# Minibinder design against an SH3 domain-containing protein

The target was an SH3 domain-containing protein from unclassified Candidatus Bathyarchaeota.

Target sequence: MKRQRYRVVKEHRASFPYAMLASEGDEVTVGREDPEMPGWYWCKDGRGIEMWVPSTHLAIDGKKGKFTQDYNSTELDAAVGETVQRLGESLGWIECLNGQWRYGWIPLPKLEHLD

Starting binder: MASPQELLDELEARKAAGDSGPLHELFRRLNEANERIREEAIRAGVARPSERPDDVPVVREANRREAERILRELLR

Modelled complex:
Amino acid sequence: MKRQRYRVVKEHRASFPYAMLASEGDEVTVGREDPEMPGWYWCKDGRGIEMWVPSTHLAIDGKKGKFTQDYNSTELDAAVGETVQRLGESLGWIECLNGQWRYGWIPLPKLEHLD
Amino acid sequence: MASPQELLDELEARKAAGDSGPLHELFRRLNEANERIREEAIRAGVARPSERPDDVPVVREANRREAERILRELLR
Repeated sequence: MKRQRYRVVKEHRASFPYAMLASEGDEVTVGREDPEMPGWYWCKDGRGIEMWVPSTHLAIDGKKGKFTQDYNSTELDAAVGETVQRLGESLGWIECLNGQWRYGWIPLPKLEHLD
Repeated sequence: MASPQELLDELEARKAAGDSGPLHELFRRLNEANERIREEAIRAGVARPSERPDDVPVVREANRREAERILRELLR
């Protein structure tokens, strides 16, 4: 099966110098929803890492969340003109792998679908 | 011998079948290796901090080779 590909049309730089790494079943405390990005919640994990987490990856019950799949919050720095492979999509962001085998999320508005 | 892309496809098939651990570990290891390779190239004077890794052939090739090693390890 061919992977979907995108071209980067607007530069992206990661918003955080750190990442949250979680496995399916891991628990978080669920905080505020981003007022500009519905479905993204500010969460705190058991190690004290705080990060945006998409509700597509959580079972939420009040202030408690449990990961329903693995999550790596790393964002991918990307220059205009680069091509990336789509690994997944959640709430306006694309999970990508670039030609240097670097993994990370890029906002969909910064990408143009090639396939 | 399977290409790196074919090995990635196999890890994704395992995720679809309910075993996402190897793919999750792959992405963690890839990013860690990318950072280390870039830092080593800068220290060795082969790359500058302002250069994109994609634009430095030795860094690009090292990342590709390391990705293949990680992929093969995770599929053993």

Nothing was measured in the lab, so every structure and effect described here is a computational prediction.

## Helix 1 and the loop

Round 1 tested P4V in helix 1, where the proline lay against target W101. The predicted effect was strongly negative. Valine still touched W101, so the contacts did not explain the drop, although proline's rigid ring may suit the start of this helix.

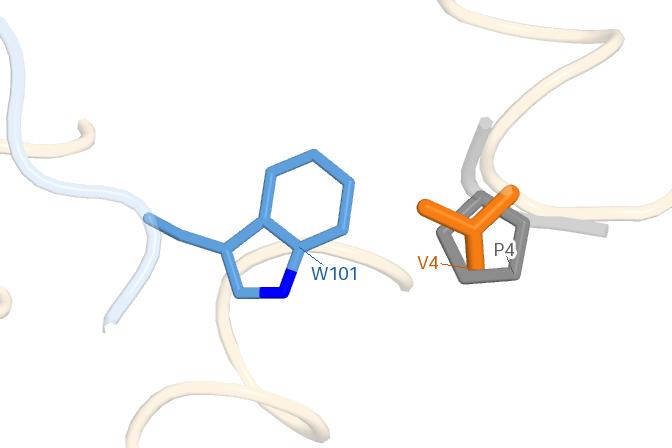
P4V beside target W101, with the old side chain in gray, the new one in orange and target residues in blue. Throughout, dashed lines are the polar contacts of just the one model drawn; a bond that most other predictions lack is treated as absent in the text.

Round 2 made the loop mutation D54L. The aspartate had hydrogen-bonded to and rested on target Q100, close to the like charge of target E82. The variant was expected to be a stronger binder and became the current lead. Leucine kept the packing on Q100, and binder H24 gained contact with target Y71, while binder R52 lost its salt bridge to E82. Relieving the repulsion between two acids probably outweighed the lost polar bonds.

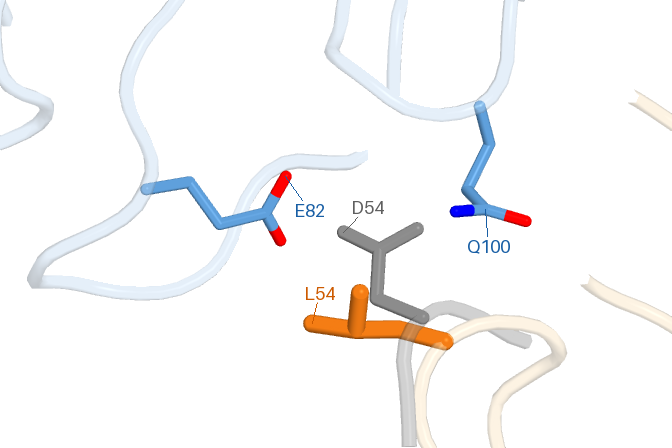
D54L with target E82 and Q100.

## Helices 1 and 2 at target D70, Q85 and Y103

In round 3, G21N added a side chain to a helix 2 glycine that only grazed target D70. This was predicted to be harmful. Asparagine made no closer contact, and the hydrogen bonds from binder S20 to D70 and from binder H24 to the backbone of target A22 disappeared, as did binder L8's contact with target R3. The added atoms may have disturbed how this end of the helix sat.

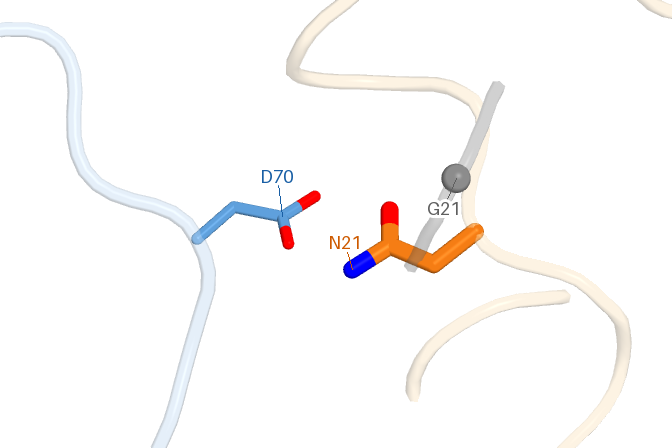
G21N near target D70.

Round 4 tried Q5F, replacing a helix 1 glutamine that hydrogen-bonded to target Q85. A much weaker binder was expected. Phenylalanine lay against Q85 but could not supply that bond. Binder S20 also lost its bond to target D70, and binder H24 exchanged contact with target Y71 for target L21. A polar partner seemed to suit Q85 better than an aromatic ring.

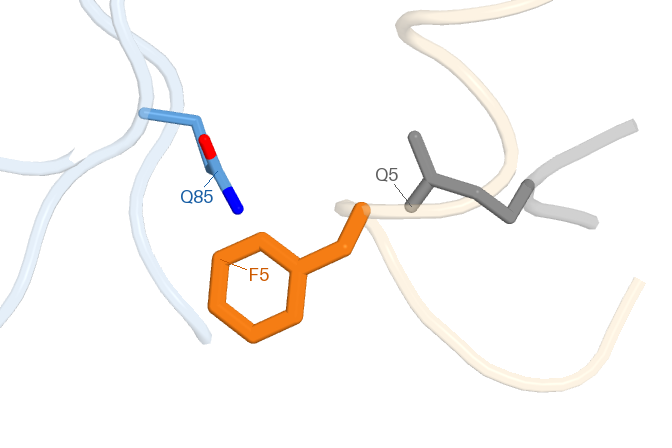
Q5F at target Q85, with the old binder laid onto the new pose.

Round 5 introduced F27V in helix 2, where the ring sat against target L87 and Y103. The mutation was predicted to be very harmful. Valine reached Y103 alone, and binder L8 and E12 lost target R3, while binder S20 lost target D70. The short, branched side chain was probably unable to span this hydrophobic patch.

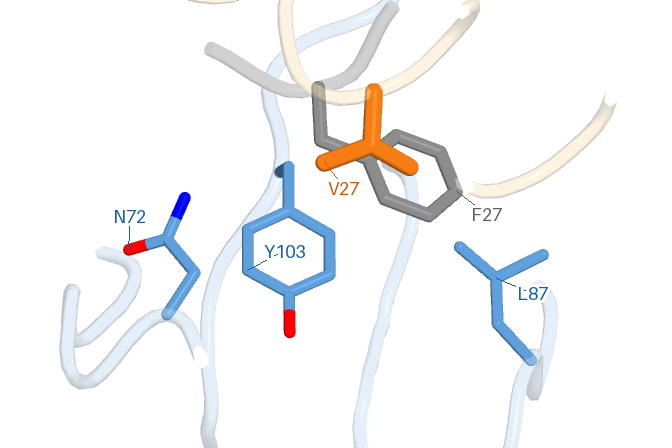
F27V among target N72, L87 and Y103.

Round 6 tested S20N, at the helix 2 serine that hydrogen-bonded to target D70. The predicted effect was negative. Asparagine merely brushed target E24 and D70, suggesting that the bond depended on the length and geometry of serine's hydroxyl side chain.

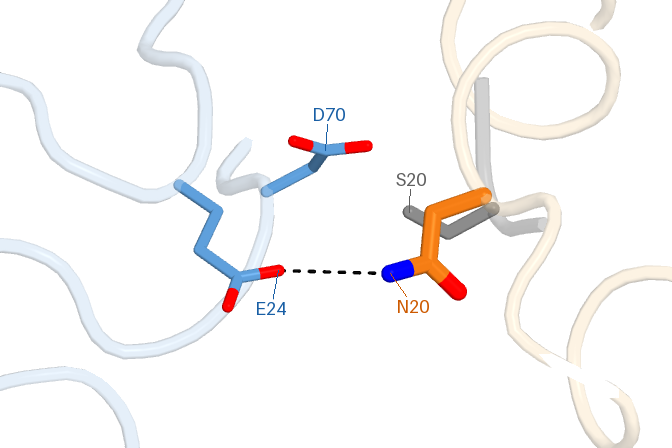
S20N with target E24 and D70.

## Helix 3 at target W101

In round 7, L71K put a charge in place of a helix 3 leucine that leaned on target W101. The result was expected to be a far weaker binder. Lysine found no lasting contact and the binder shifted, bringing its Q5 against target R3 and its L8 against target L87 and L97. Binder S20 and H24 lost their hydrogen bonds, and H24 left target Y71. The leucine's nonpolar fit against the tryptophan had likely helped hold the binder in position.

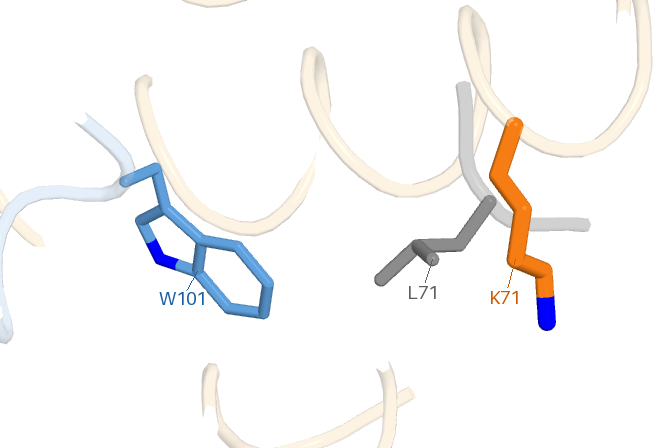
L71K beside target W101.

Round 8 tried L71Y at the same W101 contact. Its predicted effect was strongly negative. Tyrosine did not settle on the target either; binder L8 again met target L87 and L97, and the same two hydrogen bonds were lost. A large, flat ring apparently could not reproduce leucine's fit.

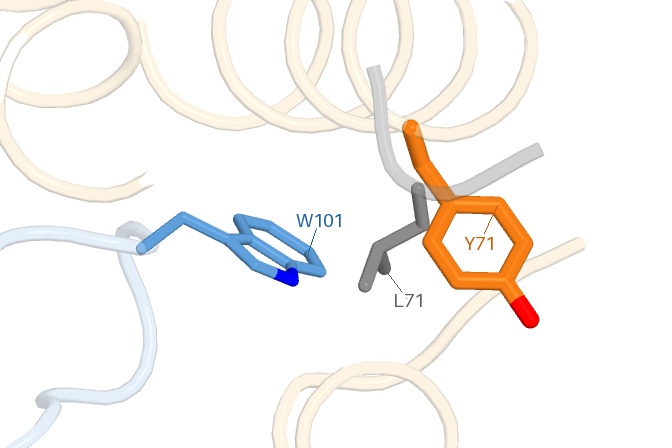
L71Y beside target W101.

## Helix 2 at target R102, L21 and L87

Round 9 made N34G in helix 2, removing a side chain that rested against target R102. The mutation was predicted to be helpful, and it joined D54L in the current lead. The glycine backbone hydrogen-bonded to R102, and binder N63 gained packing against target Q100. Glycine usually destabilizes a helix, but here it probably made room for the arginine to reach the main chain.

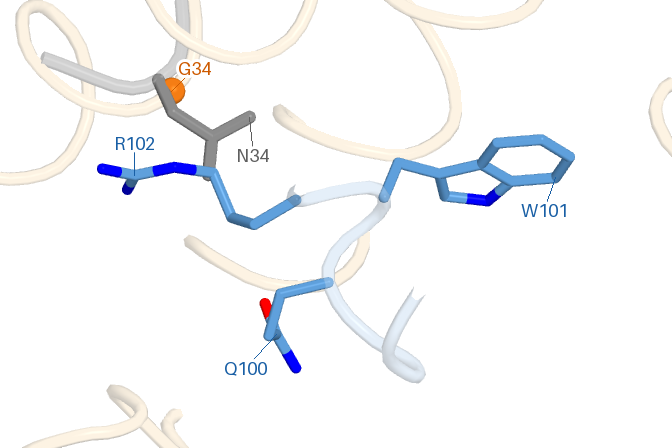
N34G with target Q100, W101 and R102.

Round 10 tested R28I, at a helix 2 arginine lying against target L21. The predicted effect was neutral, and the current lead was retained. Isoleucine touched L21 too, although binder H24 lost contact with target Y71. The site seemed to need only a nonpolar surface, which arginine's long stem could also provide.

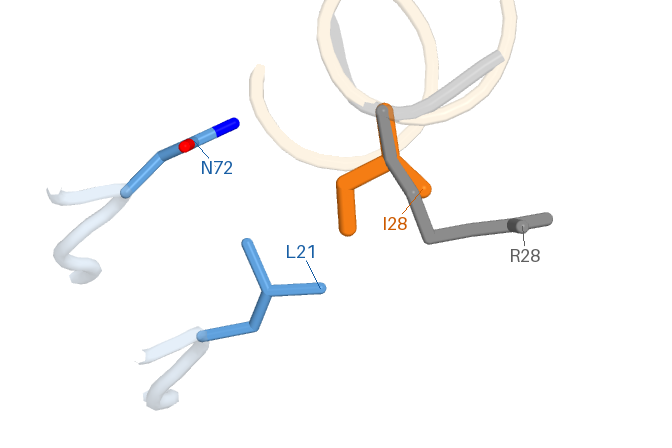
R28I near target L21 and N72.

In round 11, F27L revisited the phenylalanine that bridged target L87 and Y103. It was predicted to be harmless but offered no gain, so F27 stayed. Leucine, unlike valine, reached both residues. Hydrophobic reach therefore appeared to matter more than aromaticity.

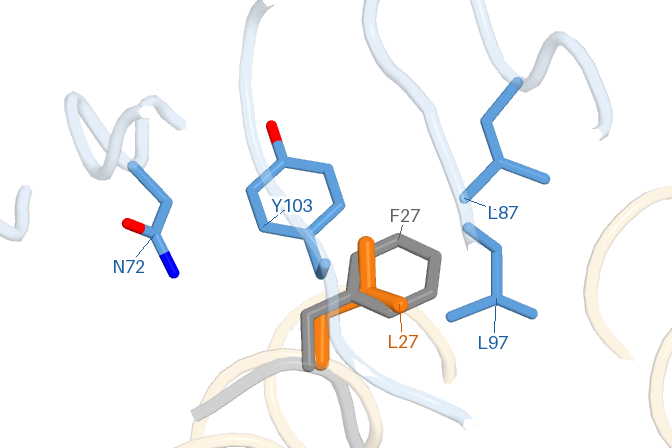
F27L among target N72, L87, L97 and Y103.

## Contacts with target R3 and D70

Round 12 introduced E12T in helix 1, where the glutamate formed a salt bridge with target R3. Predicted binding was essentially unchanged, and the mutation was not kept. Threonine had no consistent target contact. The bridge was apparently dispensable, perhaps because binder D9 also paired with R3.

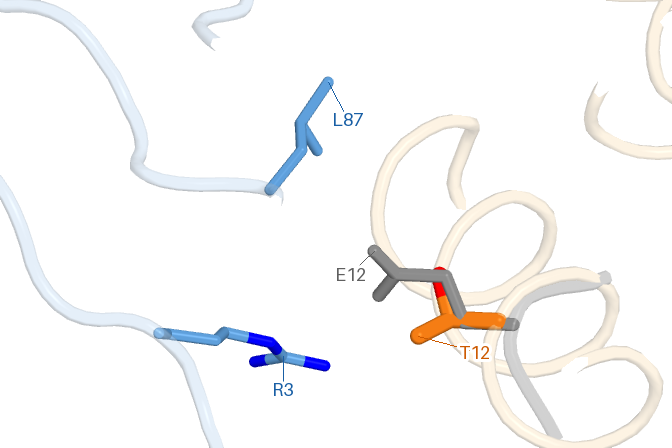
E12T with target R3 and L87.

Round 13 tried G21F, at the glycine that lightly touched target D70. This variant was expected to bind more weakly. The ring found no stable partner, binder S20 and H24 lost their hydrogen bonds, and binder L71 came off target W101. Together with G21N, this suggested that added bulk here unsettled the neighboring contacts.

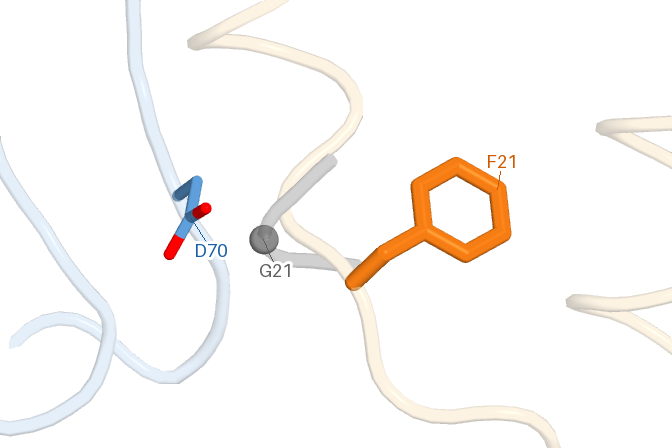
G21F near target D70.

In round 14, E12D shortened the acid that paired with target R3. The change was predicted to be severely harmful. Aspartate kept the salt bridge, but binder D9 lost its own, and binder S20 and H24 lost their hydrogen bonds. New contacts formed from binder Q5 to target W101, the binder L23 backbone to target D70, and binder H24 to target L21. Since threonine had been tolerated with no bridge at all, the shorter acid may have drawn R3 into an arrangement that suited the rest of the interface poorly.

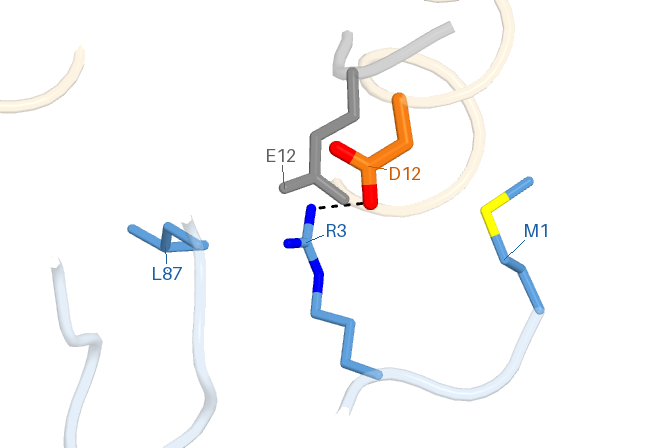
E12D with target M1, R3 and L87.

## The target's Q100–R102 segment

Round 15 tested G34Q, at the glycine whose backbone hydrogen-bonded to target R102. The predicted effect was sharply negative. Glutamine lay against R102, as asparagine had, without the backbone bond. Binder L54 gained packing on target E82 and Q100, but binder N63 lost its packing on Q100 and binder H24 left target Y71. Both amide side chains probably obstructed the close approach that glycine allowed.

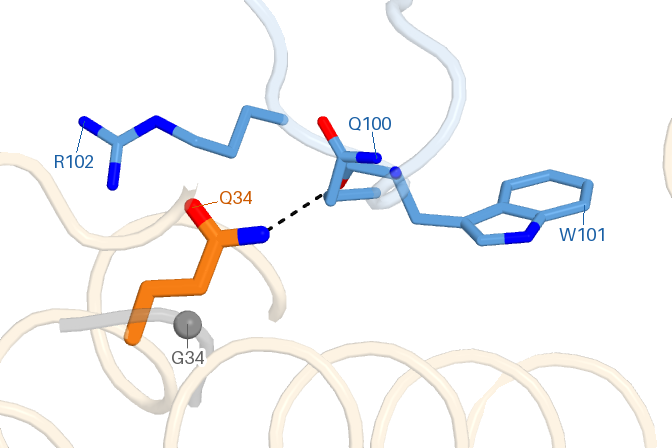
G34Q with target Q100, W101 and R102.

Round 16 made L71V, trimming the leucine that rested on target W101. The variant was expected to be a much weaker binder. Valine had no persistent target contact. Binder H24 and G34 lost their hydrogen bonds, and packing on target Q100 passed from binder N63 to L54. Valine was likely too short, and the three substitutions together pointed to a need for leucine's particular shape.

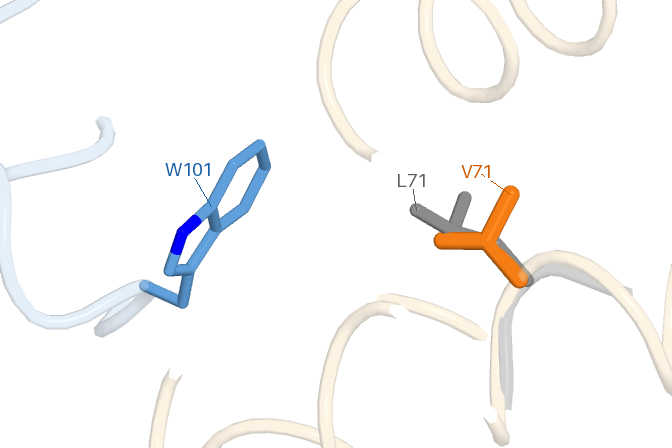
L71V beside target W101.

## What the target wants from a binder

The best design carried D54L and N34G. It was predicted to be a much stronger binder than the starting design, with a confidently modelled interface.

Final binder: MASPQELLDELEARKAAGDSGPLHELFRRLNEAGERIREEAIRAGVARPSERPLDVPVVREANRREAERILRELLR

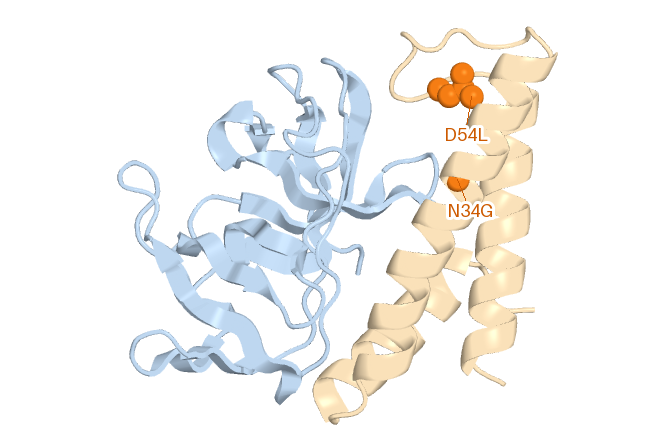
The final complex, with the target in pale blue, the binder in pale orange and side chains that differ from the start as orange spheres.

The predictions favored a hydrophobic center, with binder P4, L30, A67 and L71 around target W101. Proline was preferred to valine at position 4, and leucine to lysine, tyrosine or valine at 71. Binder position 27 needed enough nonpolar reach for both target L87 and Y103, which phenylalanine and leucine supplied but valine did not.

Around that center, the models favored specific hydrogen bonds: binder Q5 to target Q85, S20 to target D70, and H24 to the target A22 backbone. The latter two vanished in many variants predicted to be weaker, although H24 itself was never mutated. Glycine was preferred at binder position 21, and at 34, where its backbone met target R102. At binder position 54, leucine was favored over an acid near target E82, probably for its lack of charge, as it had no steady target contact in the final model.

Binder position 28 accepted arginine or isoleucine, and position 12 accepted glutamate or threonine. The predictions argued against aspartate at 12, added bulk at 21 or 34, and replacing the hydrogen-bonding side chains at 5 or 20 with larger ones.